Designing a nanobody against intraflagellar transport protein 25 homolog

The target is intraflagellar transport protein 25 homolog, part of the machinery that moves cargo along cilia. The site is made mostly of loops and mixes aromatic and other nonpolar side chains with acidic ones.

Target sequence: MTDSSFSSLDAKVVLASSSDESHPPENIVDGNINTFWMSTGMFPQEFIIRFPEPTTISALTVDSYNVKKLKIEKNISQSASQFESVTEKEFESTEGHLQTNAISLNPGSATHLRFIITSGYDHFVSVHKVSIKK

Starting nanobody (VHH): QWQLVESGGGLVQAGGSLRLSCTASGFTFSDYINGWYRQTAGNEREWVAFILLDGVLLYADSVKGRFTISRDNAKNTVYLQMNSLKPEDTAVYYCATKKNVHVSRYSWGQGTPVTVSS

In silico complex, binder last:
């Protein structure tokens, strides 16, 4: 259970609001805690994960640095162009240490999850891994 | 004692140029991430440009193509070349340094005011 990743579901990051060439958004879903996506723009920063099939996910674990507030949305009905809010969480500051946060999701089918980092403890934030629990 | 000393601010007409300097003493700039923030009255500081440990240069969208960050390791000095200045670039500019991208604590200079008149 503990090391499930989006790579086993063939999930892909289809949008990221900013990217550093050495730390691209695909690193969020590669299952490797040692790789990361690093944001390089102003808040809010976001990325969108697409599943090849409609997927029900009960919880996520997000491994990150410097994230303060994270909002999660899912696509409405069968459309990937509209999103509805699922949850919002404030992460504790860990100053130079990895943040690991478990997030419960309202059960429901989605093809896209949108992650919106609305604020951070620094303008450089990173996401190393997103893990799922079905 | 670790110190960051900024210079080069002032009054300039829109379309003009300024070069800001930040000299470090007590430590070697190239061992750290260094860059520039700016702050307008009543607002939070916003980042402007940074040199990462691996030498990658980052710029805020609002300054891309107009500002250039550079470092002279022999002089232990970081520069911000500001071209095509606009009134919205008016701010106090701060030199900033930190250990790596994962920490949130910075060491700051005193700030150097820049005013861009129309």
């Amino acid at each position: 259970m503990t090391d499930s990743s989006f790579s086993s579901l063939d999930a892909k990051v289809v949008l990221a609001s900013s990217s550093d060439e050495s730390h691209p958004p695909e690193n969020i879903v590669d299952g490797n805690i040692n790789t990361f996506w690093m944001s390089t723009g102003m808040f809010p920063q976001e990325f969108i994960i697409r599943f090849p099939e409609p997927t029900t996910i009960s919880a996520l674990t997000v491994d990150s640095y410097n994230v303060k507030k994270l909002k999660i949305e899912k696509n409405i009905s069968q459309s990937a162009s509209q999103f509805e809010s699922v949850t919002e969480k404030e992460f504790e500051s860990t100053e130079g240490h990895l943040q690991t946060n478990a997030i419960s999701l309202n059960p429901g089918s989605a093809t896209h999850l949108r992650f919106i980092i609305t604020s951070g403890y620094d303008h450089f934030v990173s996401v190393h891994k997103v893990s799922i629990k079905k | 004692q670790w110190q960051l000393v900024e210079s080069g601010g002032g009054l300039v007409q829109a379309g003009g140029s300024l070069r800001l300097s930040c000299t470090a003493s007590g430590f070697t700039f190239s061992d750290y991430i260094n860059g520039w923030y700016r702050q307008t009255a009543g607002n939070e500081r916003e980042w402007v440009a940074f040199i990462l440990l691996d030498g990658v240069l980052l710029y805020a969208d609002s300054v891309k193509g107009r500002f250039t960050i550079s470092r002279d390791n022999a002089k232990n000095t970081v520069y911000l070349q500001m071209n095509s200045l606009k009134p919205e670039d008016t701010a106090v500019y701060y030199c900033a340094t930190k250990k790596n991208v994962h920490v949130s604590r910075y060491s700051w200079g005193q700030g150097t005011p820049v005013t861009v008149s129309s």

Every structure and outcome here is computed, and none comes from a measurement. Residues are numbered sequentially along each chain, without an antibody numbering scheme. Each step mutates the parent, meaning the best design so far, and is compared with it. Target residues are labelled as such, and all others belong to the binder.

Problem 1. In CDR3, K98 forms a salt bridge with target D122 and lies against target F124, while S104 hydrogen-bonds to target E95. What does K98L+S104H do?

Solution. Predicted affinity is lower, so the parent stays. The variant cannot be placed reliably on the target. Leucine cannot form the salt bridge, which is a plausible cause, but this step alone does not separate the two mutations.

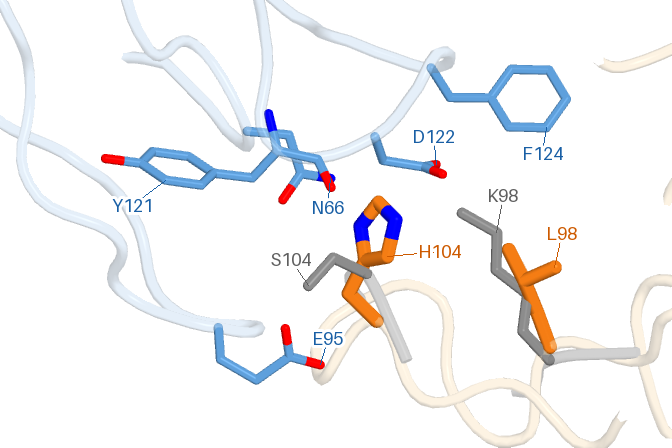
K98L+S104H is overlaid on the parent's pose near target E95, D122 and F124, with old side chains gray, new ones orange and target residues blue. Here and below, any dashes link polar atoms that lie close in one sampled model; the text follows the consensus of the predictions, so the two can differ.

Problem 2. What happens with S104H alone, replacing the serine that bonds to target E95?

Solution. Predicted binding is essentially unchanged, and the mutation is not kept. Histidine hydrogen-bonds to target S93 and E95 and rests against target Y121 and D122, while R105 adds a backbone bond to target E95. The extra contacts bring no clear benefit, but their harmlessness points to K98L as the cause of the previous loss.

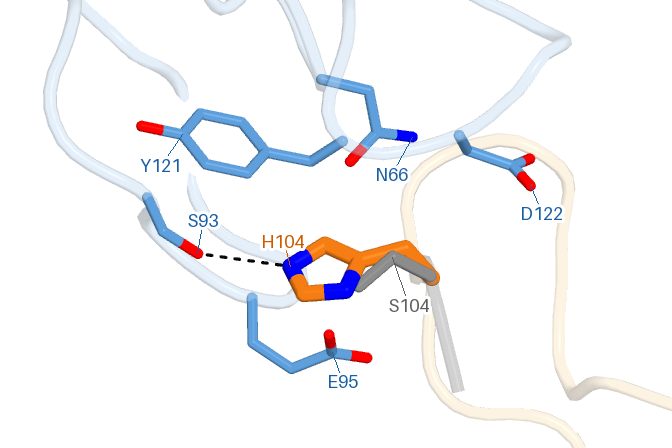
S104H is shown with target S93, E95, Y121 and D122.

Problem 3. K98 pairs with target D122, whereas V103 only grazes target N66, E95, G96 and D122. How does K98Y+V103N fare?

Solution. The pair gives a predicted loss and is dropped. No dependable complex emerges. Removing the positive charge, making position 103 polar, or both could be responsible.

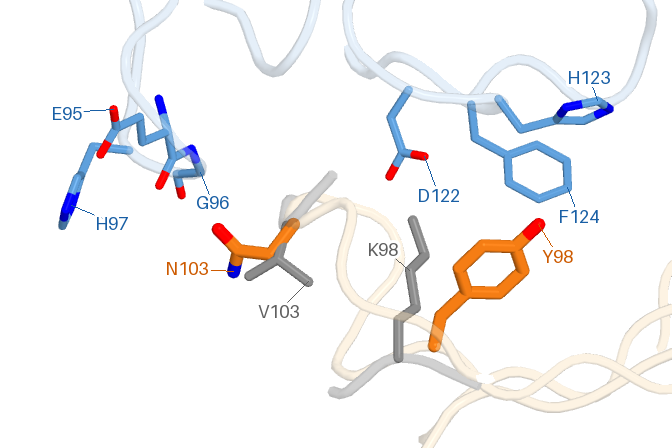
K98Y+V103N is shown with target E95, G96, D122 and F124.

Problem 4. L58 in CDR2 sits against target T40 and F124. What follows from L58D?

Solution. Predicted binding is reduced, and leucine stays. The new contacts are uncertain, but a short, charged side chain is probably a poor partner for a phenylalanine ring.

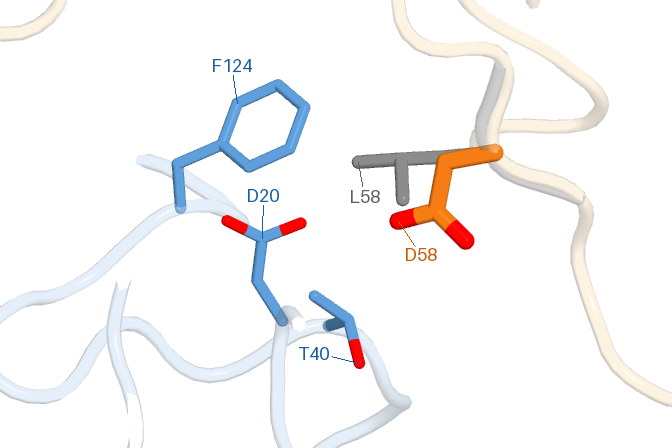
L58D is overlaid on the parent's pose beside target D20, T40 and F124.

Problem 5. F50, also in CDR2, presses against target H123 and F124. What is the effect of F50R?

Solution. Predicted affinity is lower, so F50 remains. The variant has no well-defined binding arrangement. A flexible, charged arginine likely cannot reproduce the fit of one ring against two others.

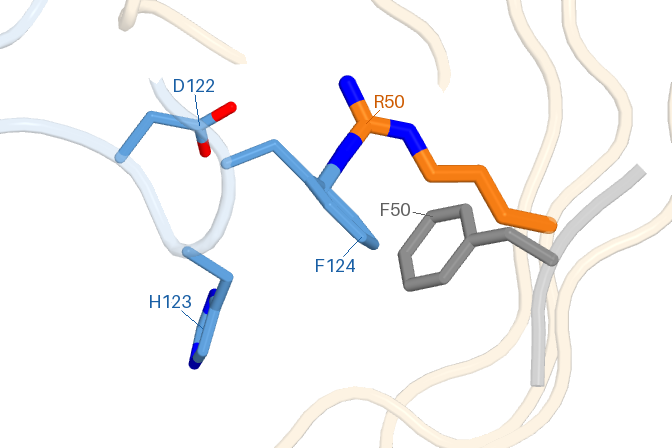
F50R appears with target D122, H123 and F124.

Problem 6. K98 and S104 make polar contacts with target D122 and E95, respectively. What does K98R+S104V do?

Solution. This is a predicted loss, and neither mutation is kept. The modelled placement is too uncertain to read. Arginine preserves the charge but changes its shape, while valine lacks serine's hydroxyl, and either could matter.

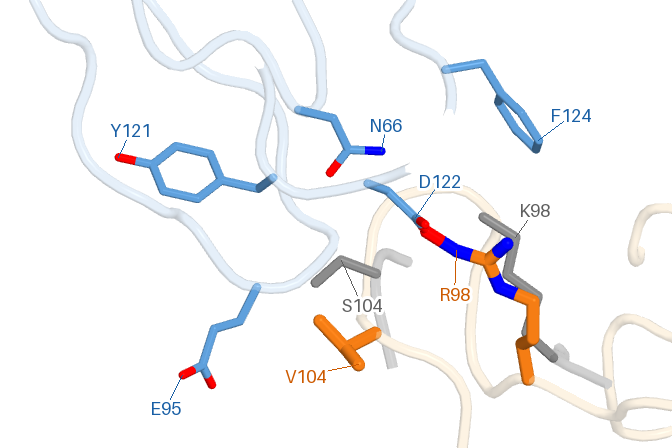
K98R+S104V appears with target E95, Y121, D122 and F124.

Problem 7. How does K98R fare alone, at the lysine that contacts target D122 and F124?

Solution. Predicted binding is reduced, with no trustworthy pose, and lysine stays. Positive charge is apparently not enough. The space beside target F124 may suit lysine's slim chain better than arginine's broad end group.

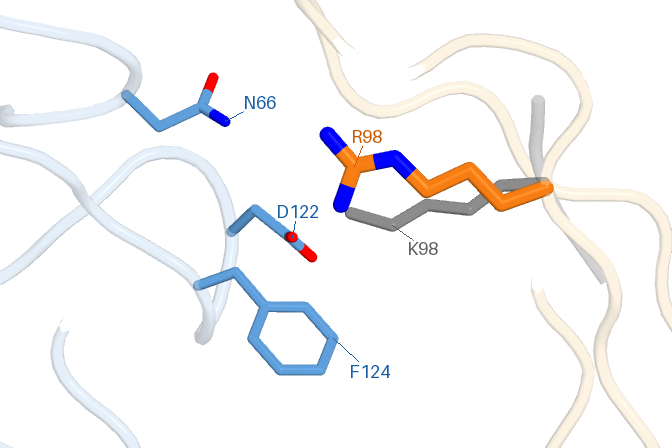
K98R is overlaid on the parent's pose near target N66, D122 and F124.

Problem 8. V103 makes only glancing contact around target E95 and G96. What does V103N do by itself?

Solution. Predicted affinity is lower, and the parent stands. No reliable structure results, and valine's sparse contacts do not explain the loss. Its branched shape may help hold CDR3 in position.

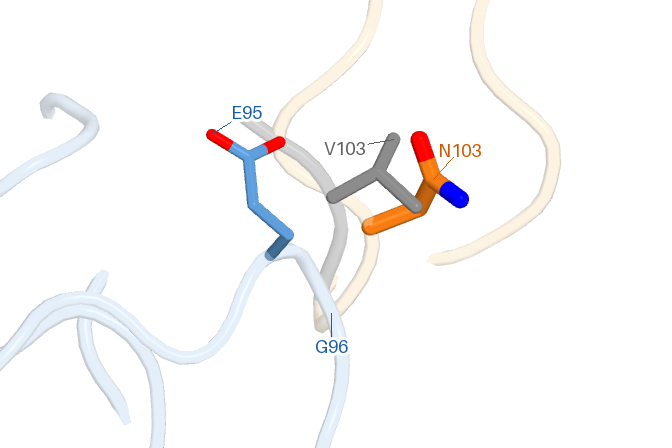
V103N is drawn beside target E95 and G96.

Problem 9. V56 in CDR2 hardly reaches target D20. V101 in CDR3 touches target M38 and makes a backbone hydrogen bond to target N66. What comes of V56K+V101Y?

Solution. The predicted gain is large, and this variant becomes the parent. K56 forms a salt bridge with target D20. Y101 keeps valine's contacts and also reaches target H23 and F124, although framework Y37 no longer packs against target H123. The new charge pair and the larger ring could both contribute.

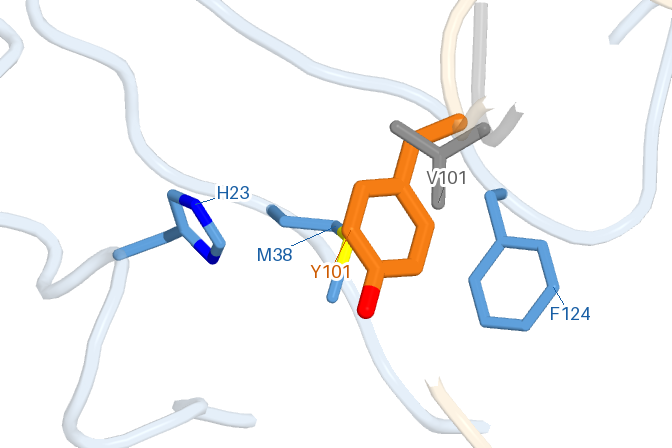
V101Y is drawn with target H23, M38 and F124.

Problem 10. K56 now pairs with target D20. What happens when K56V restores the valine and leaves Y101 in place?

Solution. Predicted binding is greatly reduced, so K56 is retained. The variant finds no convincing position on the target. Y101 alone therefore cannot account for the previous gain, and the lysine matters, probably through its attraction to target D20.

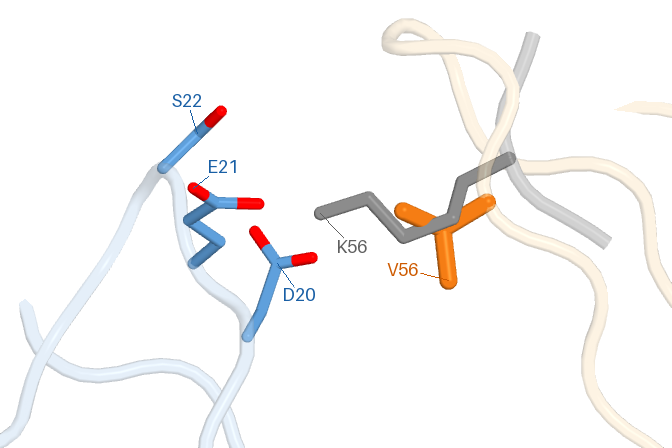
K56V is shown near target D20, E21 and S22.

Problem 11. D54 in CDR2 lies close to target D20, another aspartate. What does D54N do?

Solution. Predicted affinity is higher, and N54 is carried forward. It hydrogen-bonds to target D20 and S22, and K56 gains a bond to the backbone of target S19. The neutral amide likely relieves repulsion between negative charges while offering a hydrogen bond donor of about the same size.

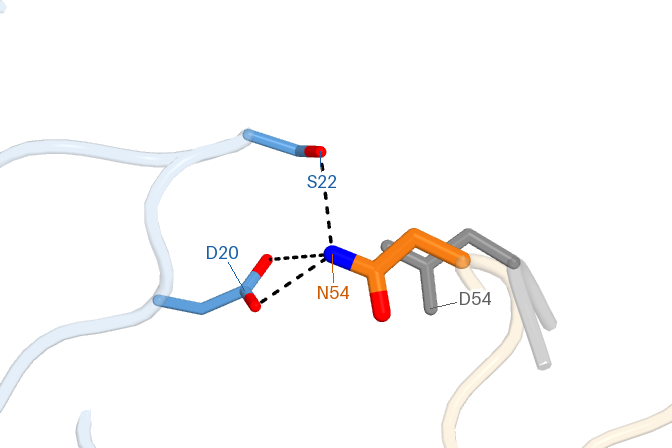
D54N is shown with target D20 and S22.

Problem 12. H102 in CDR3 rests on target F36 and Y65, with a backbone hydrogen bond to target N66. How does H102S fare?

Solution. A large predicted loss rules it out. The complex cannot be modelled with confidence, but serine is presumably too small to cover the two aromatic side chains.

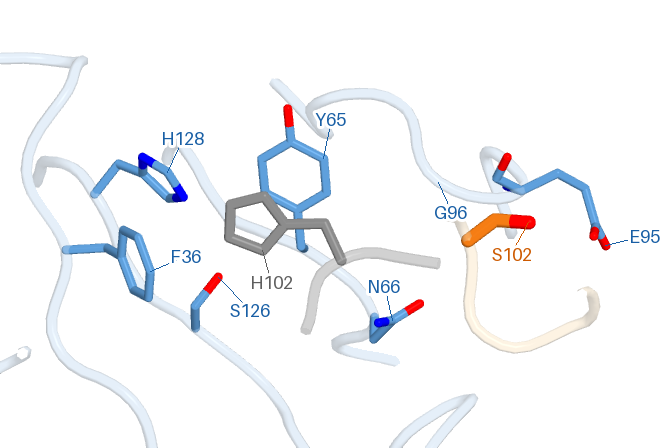
H102S is overlaid on the parent's pose near target F36, Y65 and N66.

Problem 13. N54 bonds to target D20 and S22, and Y101 lies against target H23, M38 and F124. What is the effect of N54S+Y101I?

Solution. Predicted binding is reduced, and both mutations are discarded. S54 makes no lasting contact. I101 touches target F36, M38 and F124 but loses target H23 and the backbone bond to target N66. L52 and K98 also lose contact with target F124, and K56 with target S19. Shorter reach at either mutated position could be the reason.

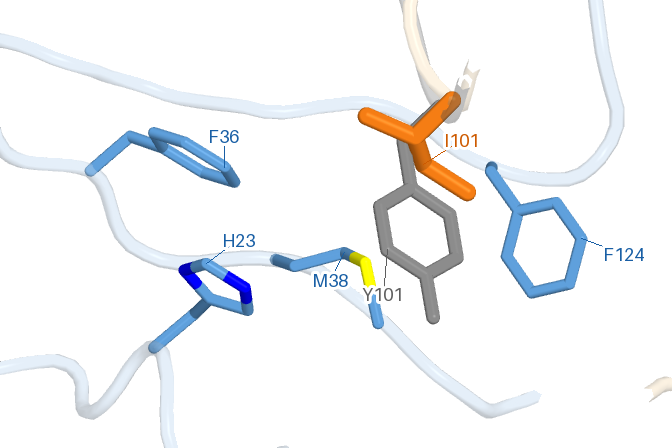
Y101I appears with target H23, F36, M38 and F124.

Problem 14. L52 in CDR2 and K98 both touch target F124, and K98 also pairs with target D122. What does L52F+K98H do?

Solution. Predicted affinity is much lower, so the parent stays. There is no reliable pose to inspect. A mostly neutral histidine would probably lose the salt bridge, and phenylalanine might crowd target F124, but their shares are unknown.

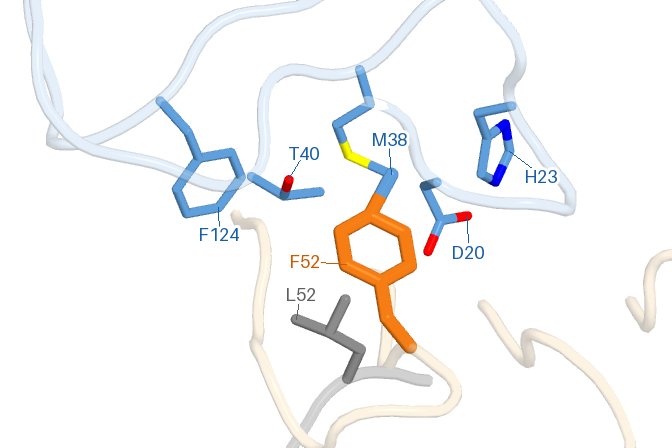
L52F appears with target D20, M38, T40 and F124.

Problem 15. In the current parent, V103 just brushes target N66, G96 and D122. What follows from V103T?

Solution. Predicted binding is improved, and T103 joins the parent. It hydrogen-bonds to target E95, while L52 gains contact with target D20. Asparagine is also polar yet gives a predicted loss in an earlier parent, so threonine's advantage may be that it adds a hydroxyl while keeping valine's branched shape.

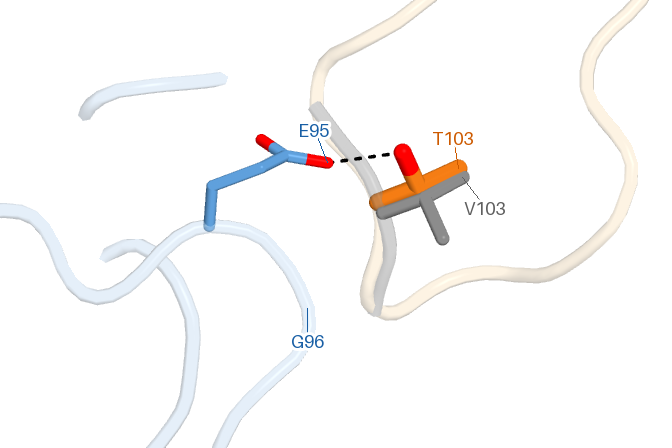
V103T is drawn beside target E95 and G96.

Problem 16. F50 contacts target H123 and F124, and Y101 contacts target H23, M38 and F124. How does F50L+Y101M fare?

Solution. The result is a large predicted loss, and neither mutation is kept. L50 holds only target F124, while M101 loses target H23 and the backbone bond to target N66. Y37, W47 and K56 gain some packing, but W47 loses a hydrogen bond to target H123 and L52 loses target D20 and F124. Flat rings seem to fit better at one or both positions.

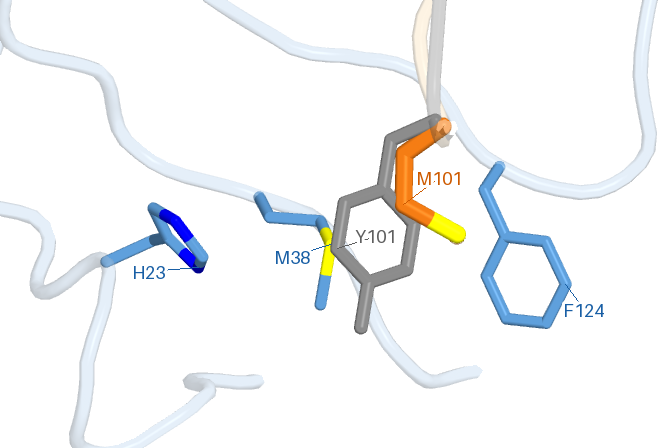
Y101M is drawn with target H23, M38 and F124.

Problem 17. L58 lies against target T40 and F124, and H102 against target F36 and Y65. What comes of L58I+H102F?

Solution. A predicted gain makes this variant the parent. I58 keeps leucine's partners, and F102 keeps histidine's while adding target H128. Elsewhere, W47 gains contact with target G41 and K56 loses its bond to target S19. A more hydrophobic ring may suit the aromatic patch, although neither mutation is tested alone.

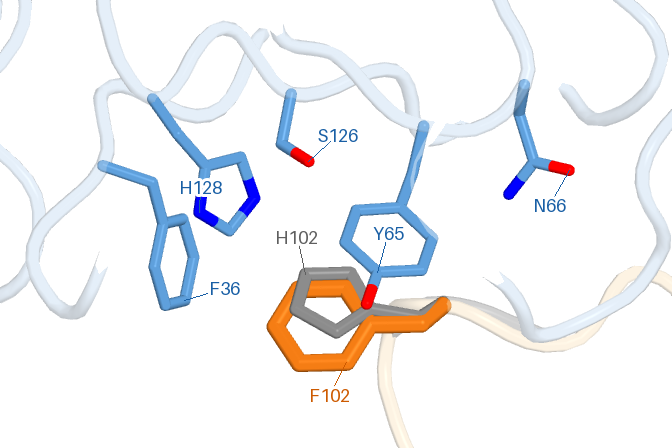
H102F is shown with target F36, Y65, N66 and H128.

Problem 18. I58 rests on target T40 and F124. What does I58Q do?

Solution. Predicted affinity is lower, and I58 stays. Glutamine hydrogen-bonds to target H123 and the backbone of target T40 but gives up target F124. W47 and L52 also lose contact with target G41 and D20, respectively. Together with L58D, this suggests that nonpolar packing is worth more here than polar bonds.

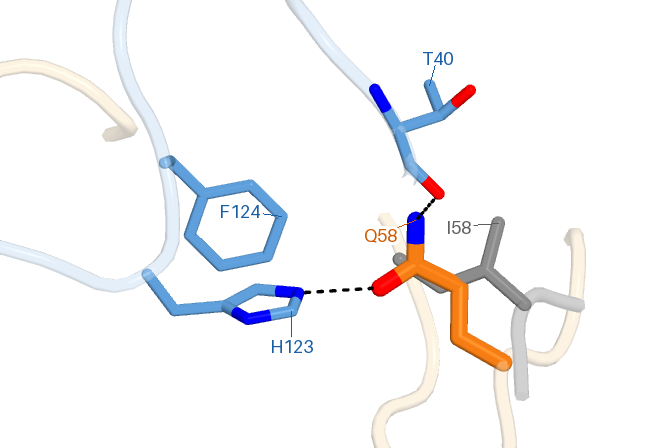
I58Q is shown with target T40, H123 and F124.

The best design overall comes from step 17 and carries D54N+V56K+L58I+V101Y+H102F+V103T. Its predicted affinity is much higher than that of the starting nanobody, and its interface is modelled with confidence.

Final sequence: QWQLVESGGGLVQAGGSLRLSCTASGFTFSDYINGWYRQTAGNEREWVAFILLNGKLIYADSVKGRFTISRDNAKNTVYLQMNSLKPEDTAVYYCATKKNYFTSRYSWGQGTPVTVSS

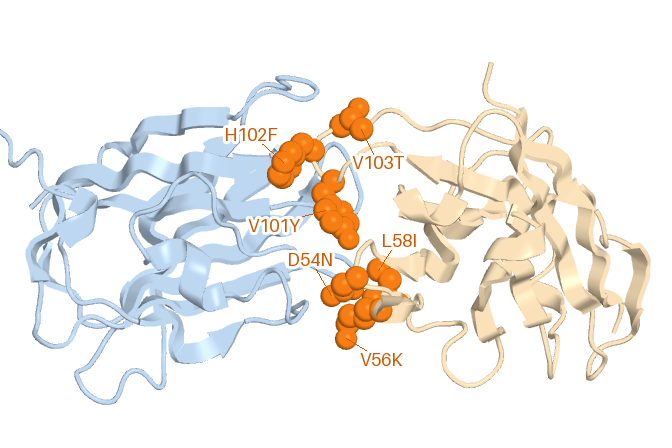
The whole final complex is shown with the target pale blue, the binder pale orange and the side chains that differ from the start as orange spheres.

The predictions favor a binder that surrounds target F124 and its neighbors with nonpolar surface. I33, F50, L52, I58, K98 and Y101 all touch that ring, while framework Y37 and W47 meet target H123. Aromatic side chains appear to suit positions 50 and 101, and a branched hydrophobic one suits 58. Position 102 favors a ring facing target F36, Y65 and H128.

Around this core, the predictions favor matching the target's acids. That means lysine at 98 for target D122, lysine at 56 and neutral asparagine at 54 for target D20, and threonine at 103 for target E95. Position 104 accepts serine or histidine.

They argue against replacing K98, even with arginine, and against an acid at 54, arginine at 50, polar side chains at 58, a small residue at 102 or asparagine at 103. Added hydrogen bonds do not by themselves raise predicted affinity, and they seem most useful when the side chain keeps a shape that already fits.